# Fitting a minibinder to a VRR-NUC domain

How can a small protein hold on to a surface that mixes aromatic and aliphatic side chains with polar and charged ones? Burying nonpolar surface is favorable, but any polar group stripped of water needs a new partner. This is the problem posed by the largely helical site on our target, a VRR-NUC domain-containing protein from Bacillota.

Target sequence: MNLKYALRSEDTEQIAVIQWAQYSIARFPELKWLHHIPNGGSRNKAEAAKLKQMGVKAGVSDLCLPYPHGKYHGLYIEMKYGAGRKQDSQKIFLKDMAEAGHFVCTCYSAEEAVWVLEEYLKLQAGAEMALKNNSTLKDGNVV

Starting binder, 94 residues: GYSPEEVERLVEAAMEAAREEYPELAEKPEAAEEAERSLREGLRGAETPSDVERVVFVRSSGLGREPDEVFGGDPQELIEKARRVVDRVLEVAQ

The predicted pose of the binder on its target:
Amino acid sequence: MNLKYALRSEDTEQIAVIQWAQYSIARFPELKWLHHIPNGGSRNKAEAAKLKQMGVKAGVSDLCLPYPHGKYHGLYIEMKYGAGRKQDSQKIFLKDMAEAGHFVCTCYSAEEAVWVLEEYLKLQAGAEMALKNNSTLKDGNVV
Amino acid sequence: GYSPEEVERLVEAAMEAAREEYPELAEKPEAAEEAERSLREGLRGAETPSDVERVVFVRSSGLGREPDEVFGGDPQELIEKARRVVDRVLEVAQ
């Protein structure tokens, strides 16, 4: 297979999720505020130090939907692709947010993340996310 | 859900629309083949029209484009192209 023509990556998957969110705002108005939390990148030392002093935290998940649904206070998604692995700080953040009452997950494709968002946004008051039989969703959702 | 015959009709509709939206696919047959395989895989698992919409939107977006083209492009253009592909496929799914 020529990988040049199969250009999927963690970044393109995340972009597709954001595009889906914009497309779906009329159906789910909360998606207006689905946002990426930038938590890294190639910055010079002075800028990185400033951002750390401003409160940038290692491990914070890629996407946040800060709206309560079901029994959850909000939603965090860590985006991965292929053989990508969570760093220890990412695992700690997800665990702490789950314990605090948020829905959290690790998604390995845009399709998976969009499915999670749709199911989350359809939750009735007090309901839990249905995580069983999800062959593509990884176990970031430890309760 | 969708029968194998229905899945093939949905894939055909998606690829027809995608080739119209991304003419560059005509020069990239391997990208077109991978897109078709990806759409077929996703649509085999679809049970509702909402599933079809999700799969088609995600798996037909930016076809044949390099990451720099996606990152430097107009996000609204990509969304509108994806919406048109979805609309064409949903006509067949109904």

All structures and binding outcomes here are computed predictions, not measurements. Each candidate is made from, and compared with, the best design so far. Changes always refer to the binder.

## E53K/R83F

Binder Glu53 (helix 4) hydrogen-bonds to target Tyr23, and both it and Arg83 (helix 5) pack against that ring. Which way, if any, would E53K/R83F move predicted binding?

Result: Downward, with no reliable pose. Lysine cannot accept a hydrogen bond as glutamate can, though either change could be responsible.

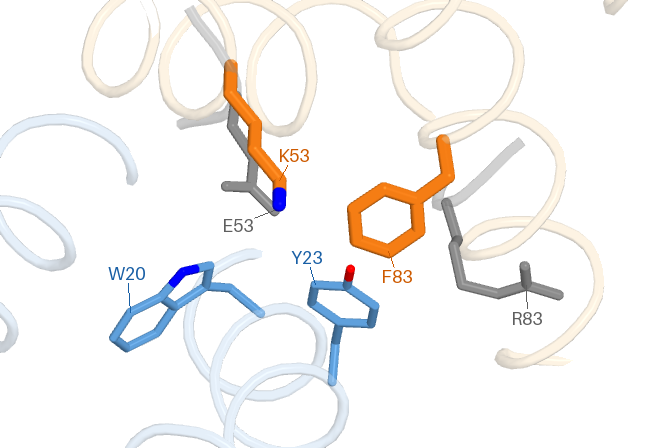
E53K/R83F near target Trp20 and Tyr23, with old side chains gray, new ones orange and target residues blue. Each close-up shows one of several predicted models, with close polar atoms joined by dashes; the text follows the consensus of the predictions, so the two can differ.

## E53Y/I79L

Binder Glu53 contacts target Tyr23, while Ile79 (helix 5) rests on target Gln19, Gln22 and Tyr23. Is E53Y/I79L bad news for binding?

Result: Yes, the prediction worsens and the pose is uncertain. A bulkier ring or shifted branching may spoil the fit around target Tyr23.

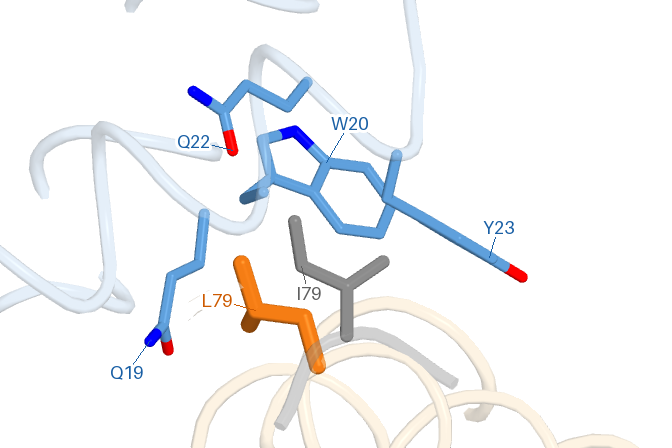
I79L, overlaid on the earlier pose, with target Gln19, Trp20, Gln22 and Tyr23.

## R54L

Binder Arg54 (helix 4) lies against target Val114 and Trp115 and forms a salt bridge with Glu118. Does R54L leave binding intact?

Result: No, predicted binding is impaired, and no dependable pose emerges. Leucine offers nonpolar surface but lacks arginine's reach and charge, both of which may matter.

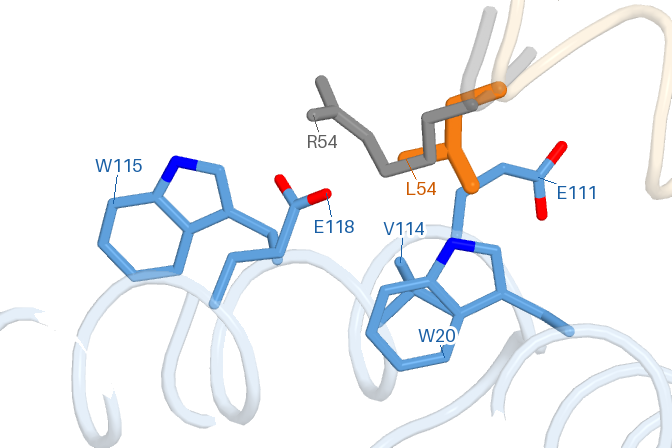
R54L with target Trp20, Glu111, Val114, Trp115 and Glu118.

## V70R/R83Y

Binder Val70, in a loop, grazes target Ile15, and Arg83 leans on target Tyr23. Would V70R/R83Y lose grip on the target?

Result: Yes, the modelled grip loosens, leaving the pose unresolved. An aromatic at 83 again accompanies a loss, but again with a second change.

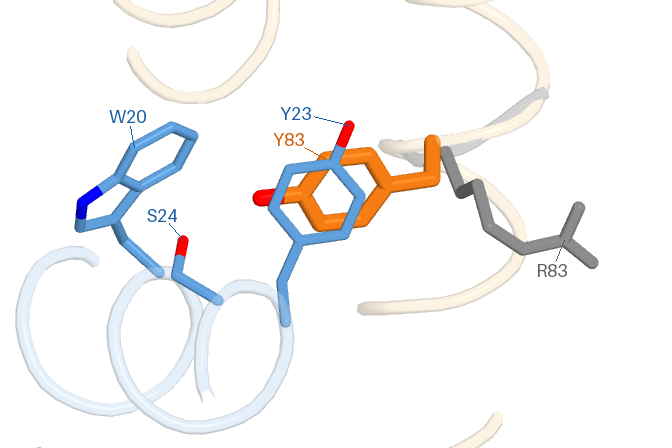
R83Y, overlaid on the earlier pose, with target Trp20, Tyr23 and Ser24.

## F57Y/R59L

On binder helix 4, Phe57 nestles against target Gln19, Trp20 and Tyr23, and Arg59 pairs with target Glu111. After F57Y/R59L, is binding more or less avid?

Result: Less avid, the prediction suggests, with no trustworthy pose. Burying a hydroxyl or removing a salt bridge could each explain it.

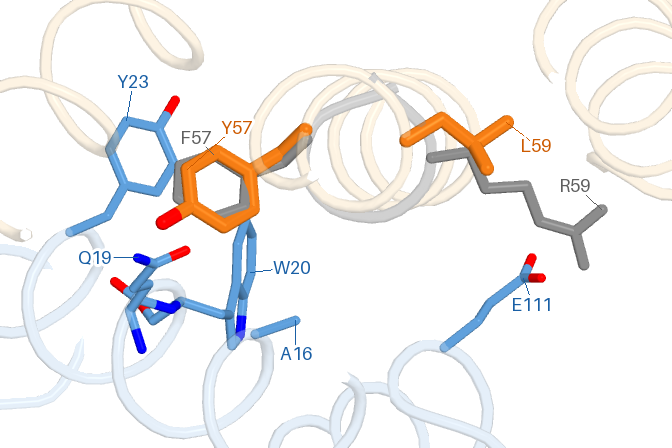
F57Y/R59L, overlaid on the earlier pose, with target Ala16, Gln19, Trp20, Tyr23 and Glu111.

## F57R

Here only binder Phe57 changes, beside target Gln19, Trp20 and Tyr23. Is F57R predicted to improve on the best design so far?

Result: No, it is a step backward, without a settled pose. A flexible, charged side chain probably fills this aromatic niche poorly.

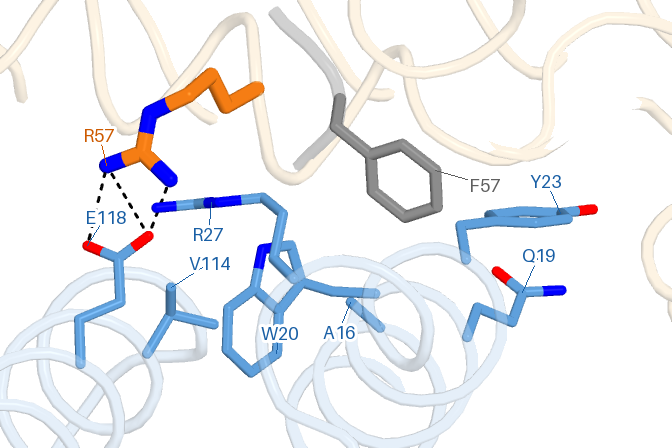
F57R with target Ala16, Gln19, Trp20, Tyr23, Arg27, Val114 and Glu118.

## A31Y

Binder Ala31 (helix 3) touches target Tyr5. In what direction, if any, would A31Y move predicted binding?

Result: Upward, and A31Y is carried forward. Tyr31 reaches both Tyr5 and Leu7 of the target, probably burying more nonpolar surface. Binder Pro67 gives up target Leu7, while binder Val55 gains contact with target Glu111.

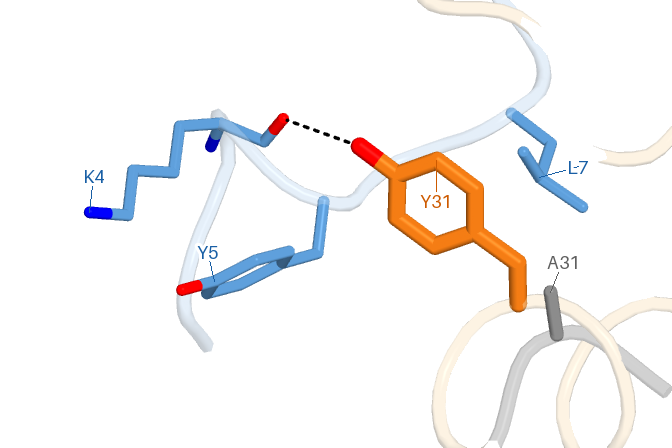
A31Y with target Lys4, Tyr5 and Leu7.

## Y31F/S61D

Binder Tyr31 covers target Tyr5 and Leu7, and Ser61 (helix 4) hydrogen-bonds to target Gln19. Does Y31F/S61D spell trouble for binding?

Result: Yes, predicted binding falls. Phe31 contacts target Leu3 instead, and Asp61 only skims Gln19. The ring's new contact or the added charge could be at fault.

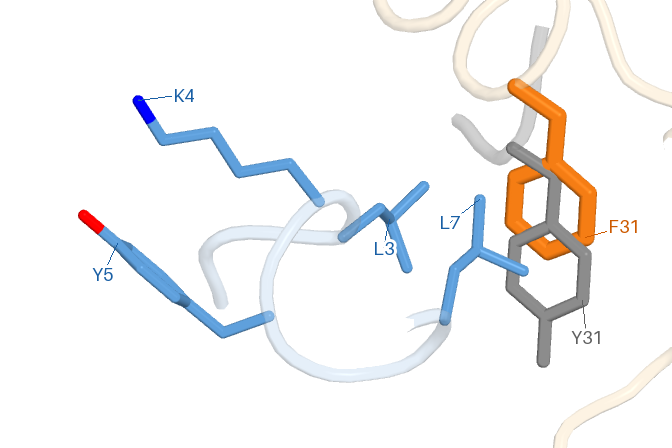
Y31F with target Leu3, Lys4, Tyr5 and Leu7.

## G42A/R59K

Binder Gly42 (helix 3) has no lasting target contact, while Arg59 packs and forms a salt bridge with target Glu111. Does binding survive G42A/R59K?

Result: Yes, the prediction is essentially unchanged, and the candidate is not kept. Lys59 preserves the bridge and adds a backbone hydrogen bond with target Arg8, while Ala42 stays clear. Either positive side chain seems acceptable at 59.

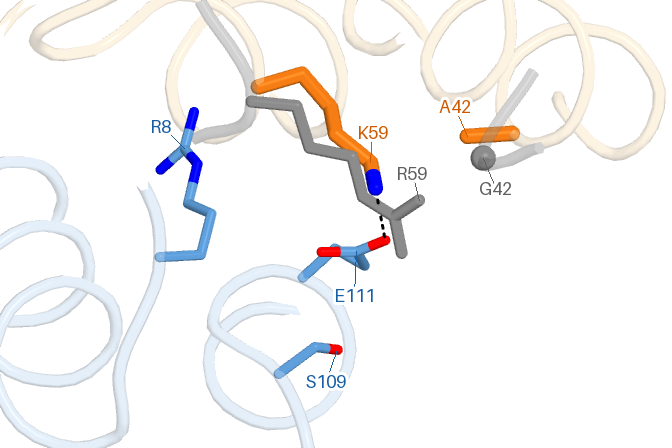
R59K/G42A with target Arg8, Ser109 and Glu111.

## R54L/F71L

Binder Arg54 spans target Val114, Trp115 and Glu118, and loop residue Phe71 lies on target Asp11 and Ile15. Would R54L/F71L loosen the grip?

Result: Yes, the predicted grip is far looser and the pose unreliable. R54L was already unfavorable alone, and the share due to F71L is unknown.

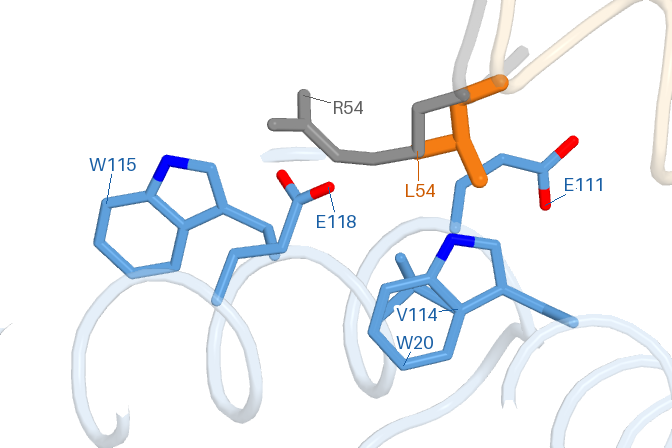
R54L with target Trp20, Glu111, Val114, Trp115 and Glu118.

## V58E/I79T

Binder Val58 (helix 4) sits against target Ala110 and Glu111, and Ile79 against target Gln19, Gln22 and Tyr23. Does V58E/I79T bind more or less avidly?

Result: Far less avidly in the model, which finds no convincing pose. Glu58 may repel target Glu111, and threonine offers less nonpolar surface than isoleucine.

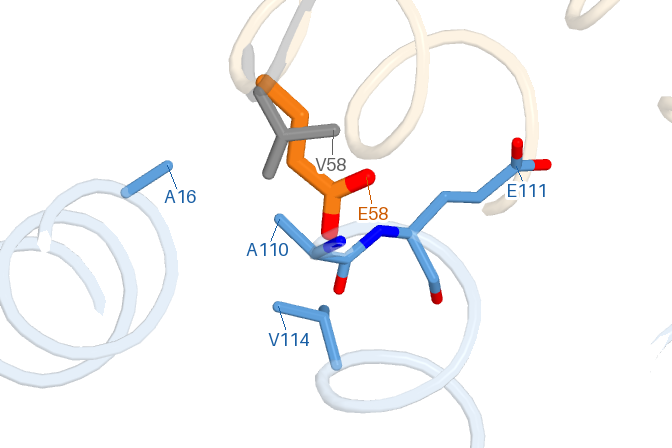
V58E, overlaid on the earlier pose, with target Ala16, Ala110, Glu111 and Val114.

## R65F/P67W

Binder loop residues Arg65 and Pro67 currently make no steady target contact. Is R65F/P67W a predicted improvement?

Result: No, it is a setback, with an uncertain pose. The contacts offer no explanation, though losing proline's rigidity might disturb the loop.

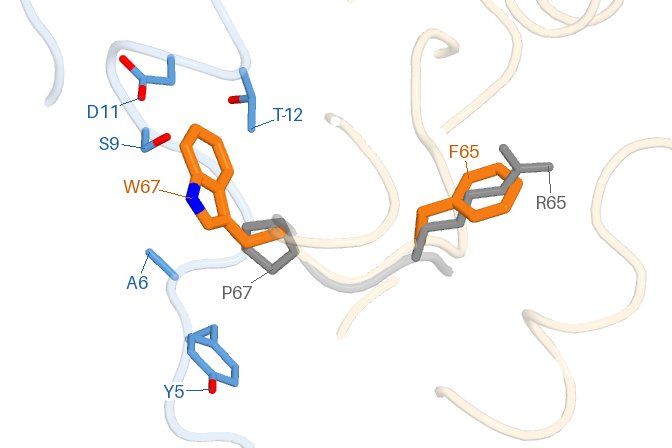
P67W/R65F with target Tyr5, Ala6, Ser9, Asp11 and Thr12.

## S38E/S50E

Binder Ser38 (helix 3) has no persistent target contact, and Ser50 (helix 4) brushes target Glu118. Which way would S38E/S50E shift predicted binding?

Result: Sharply upward, and both changes are kept. Glu50 forms salt bridges with target Arg27 and Lys122, which apparently outweigh its packing against like-charged Glu118. Glu38 only grazes target Arg8. The contacts point to Glu50, but neither change is made alone.

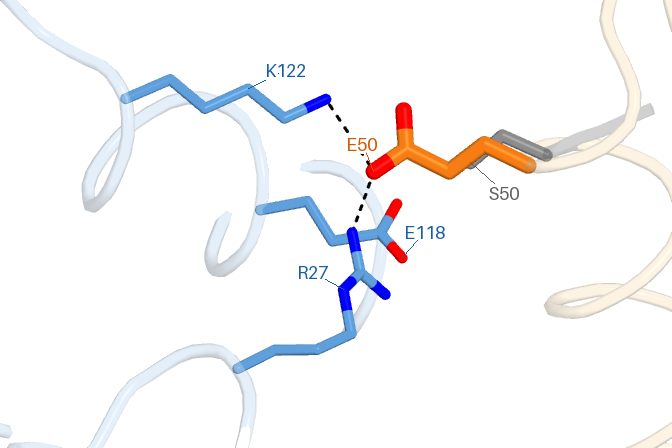
S50E with target Arg27, Glu118 and Lys122.

## E66F

Binder Glu66, in a loop, lightly touches target Leu7. Is E66F bad news for binding?

Result: No, it is predicted to be neither good nor bad, and is not kept. Phe66 finds no steady partner, so its ring probably buries little target surface.

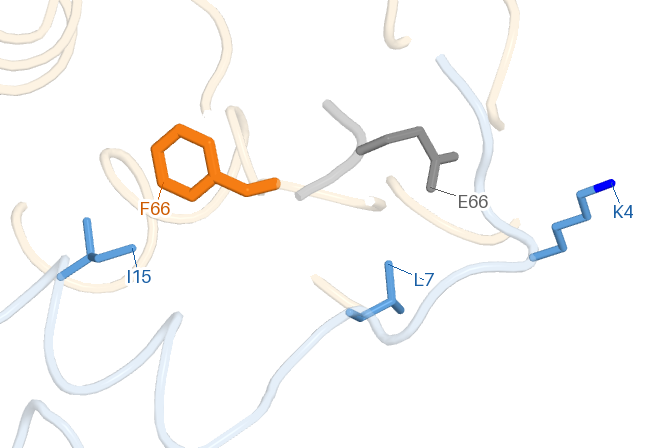
E66F with target Lys4, Leu7 and Ile15.

## E38D

Binder Glu38 makes glancing contact with target Arg8. Does E38D leave binding intact?

Result: No, predicted binding suffers, even though Asp38 forms a salt bridge with target Arg8. The contacts do not explain this. Aspartate's weaker preference for helices is one possibility.

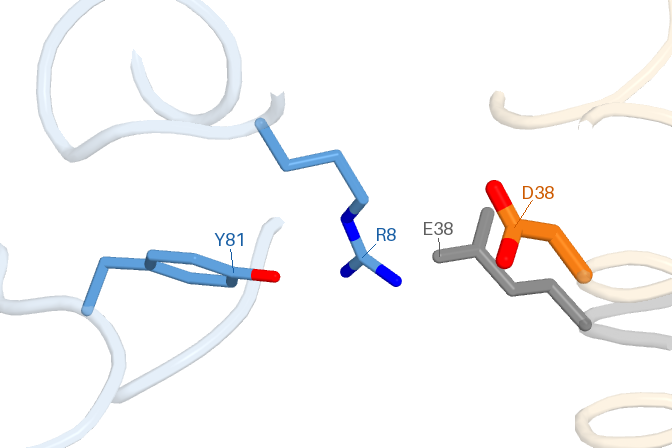
E38D with target Arg8 and Tyr81.

## V55K/F57V

Binder Val55 (helix 4) skims target Glu111, and Phe57 packs against target Gln19, Trp20 and Tyr23. Would V55K/F57V lose grip?

Result: Yes, the computed grip loosens and the pose shifts. Lys55 finds no stable partner, and Val57 loses target Gln19. Binder Glu50 also parts from target Lys122, and binder Arg54 from target Trp115. Valine may underfill the niche, though its effect is not isolated.

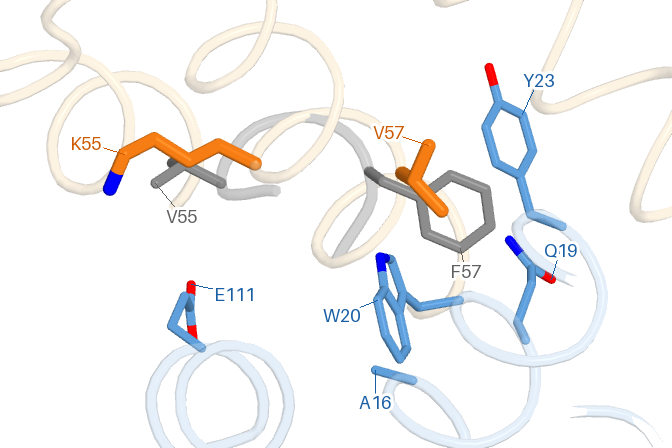
F57V/V55K with target Ala16, Gln19, Trp20, Tyr23 and Glu111.

## S61V/R65L

Binder Ser61 hydrogen-bonds to target Gln19, while Arg65 has no regular target partner. After S61V/R65L, is binding more or less avid?

Result: More avid, the model suggests, and both changes are kept. Val61 packs against target Ala16 and Gln19, and Leu65 against target Thr12 and Ile15, while binder Phe71 leaves Ile15. Together, the new nonpolar contacts appear to outweigh the lost hydrogen bond.

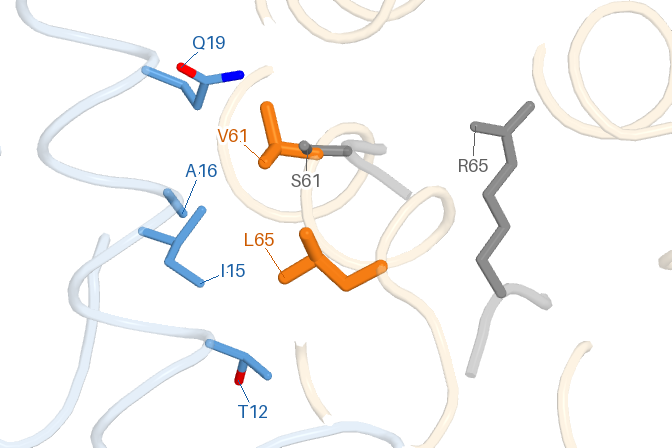
S61V/R65L with target Thr12, Ile15, Ala16 and Gln19.

## R54K/R59E

Binder Arg54 lies along target Glu111, Val114 and Trp115 and pairs with Glu118. Binder Arg59 bridges to target Glu13 and Glu111, close to like-charged Arg8. Is R54K/R59E predicted to improve on the best design so far?

Result: No, it is a large step backward, and the pose shifts. Lys54 keeps its salt bridge but loses target Glu111 and Trp115. Glu59 pairs with target Arg8 but gives up its former bridges and faces Glu111. The charge reversal is a plausible cause, and lost packing may contribute.

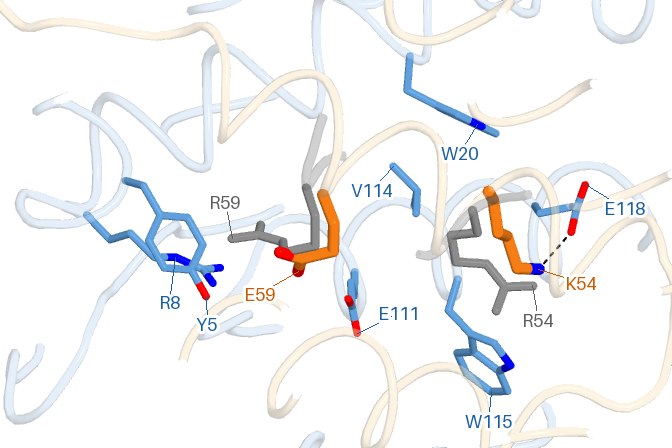
R54K/R59E with target Tyr5, Arg8, Trp20, Glu111, Val114, Trp115 and Glu118.

## I79Y

Binder Ile79 packs against target Gln19, Gln22 and Tyr23. In what direction, if any, would I79Y move predicted binding?

Result: Steeply downward. Tyr79 still touches target Gln22 and Tyr23, but trades packing on Gln19 for a backbone hydrogen bond. The ring may fit less well than isoleucine's compact branches, although the contacts hardly explain so large a loss.

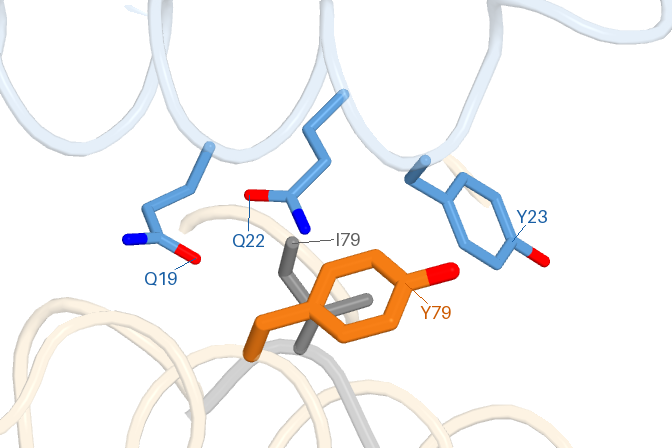
I79Y with target Gln19, Gln22 and Tyr23.

## The resulting design

The best design overall carries A31Y/S38E/S50E/S61V/R65L. It is predicted to bind far better than the start, with a confidently modelled interface.

Final sequence: GYSPEEVERLVEAAMEAAREEYPELAEKPEYAEEAERELREGLRGAETPEDVERVVFVRSVGLGLEPDEVFGGDPQELIEKARRVVDRVLEVAQ

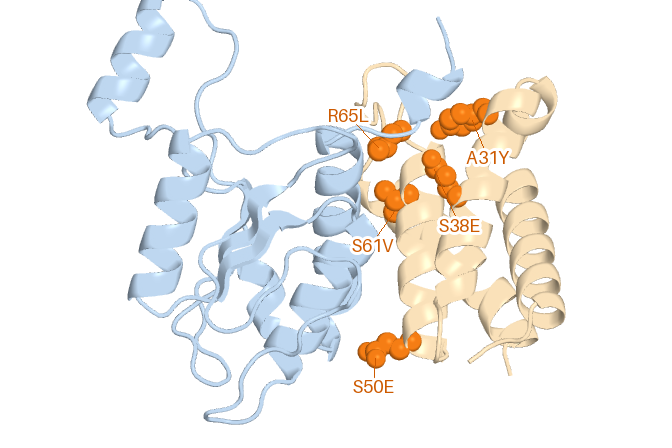
The final complex, with the target pale blue, the binder pale orange and side chains that differ from the start as orange spheres.

## What this target wants

The predictions favor an interface built on binder helix 4, with nonpolar packing at its center. Phe57 meets target Gln19, Trp20 and Tyr23, supported by Ile79 from helix 5, and Val58 rests on target Ala16, Ala110 and Glu111. Binder Val61 and Leu65 together extend this surface toward target Thr12 and Ile15, while Tyr31 covers target Leu7.

Around that center, they favor matched charges: glutamate at binder position 50 for target Arg27 and Lys122, arginine at 54 for Glu118, and arginine or lysine at 59 for Glu111. Near target Arg8, glutamate at 38 is preferred to aspartate. Binder Glu53 and Arg83 flank target Tyr23 and seem worth retaining, though neither is changed alone.

The clearest predicted liabilities are leucine at 54, arginine at 57 and tyrosine at 79. Paired changes also caution against acids at 58 or 59, beside target Glu111. A new salt bridge or hydrogen bond does not by itself ensure a better prediction.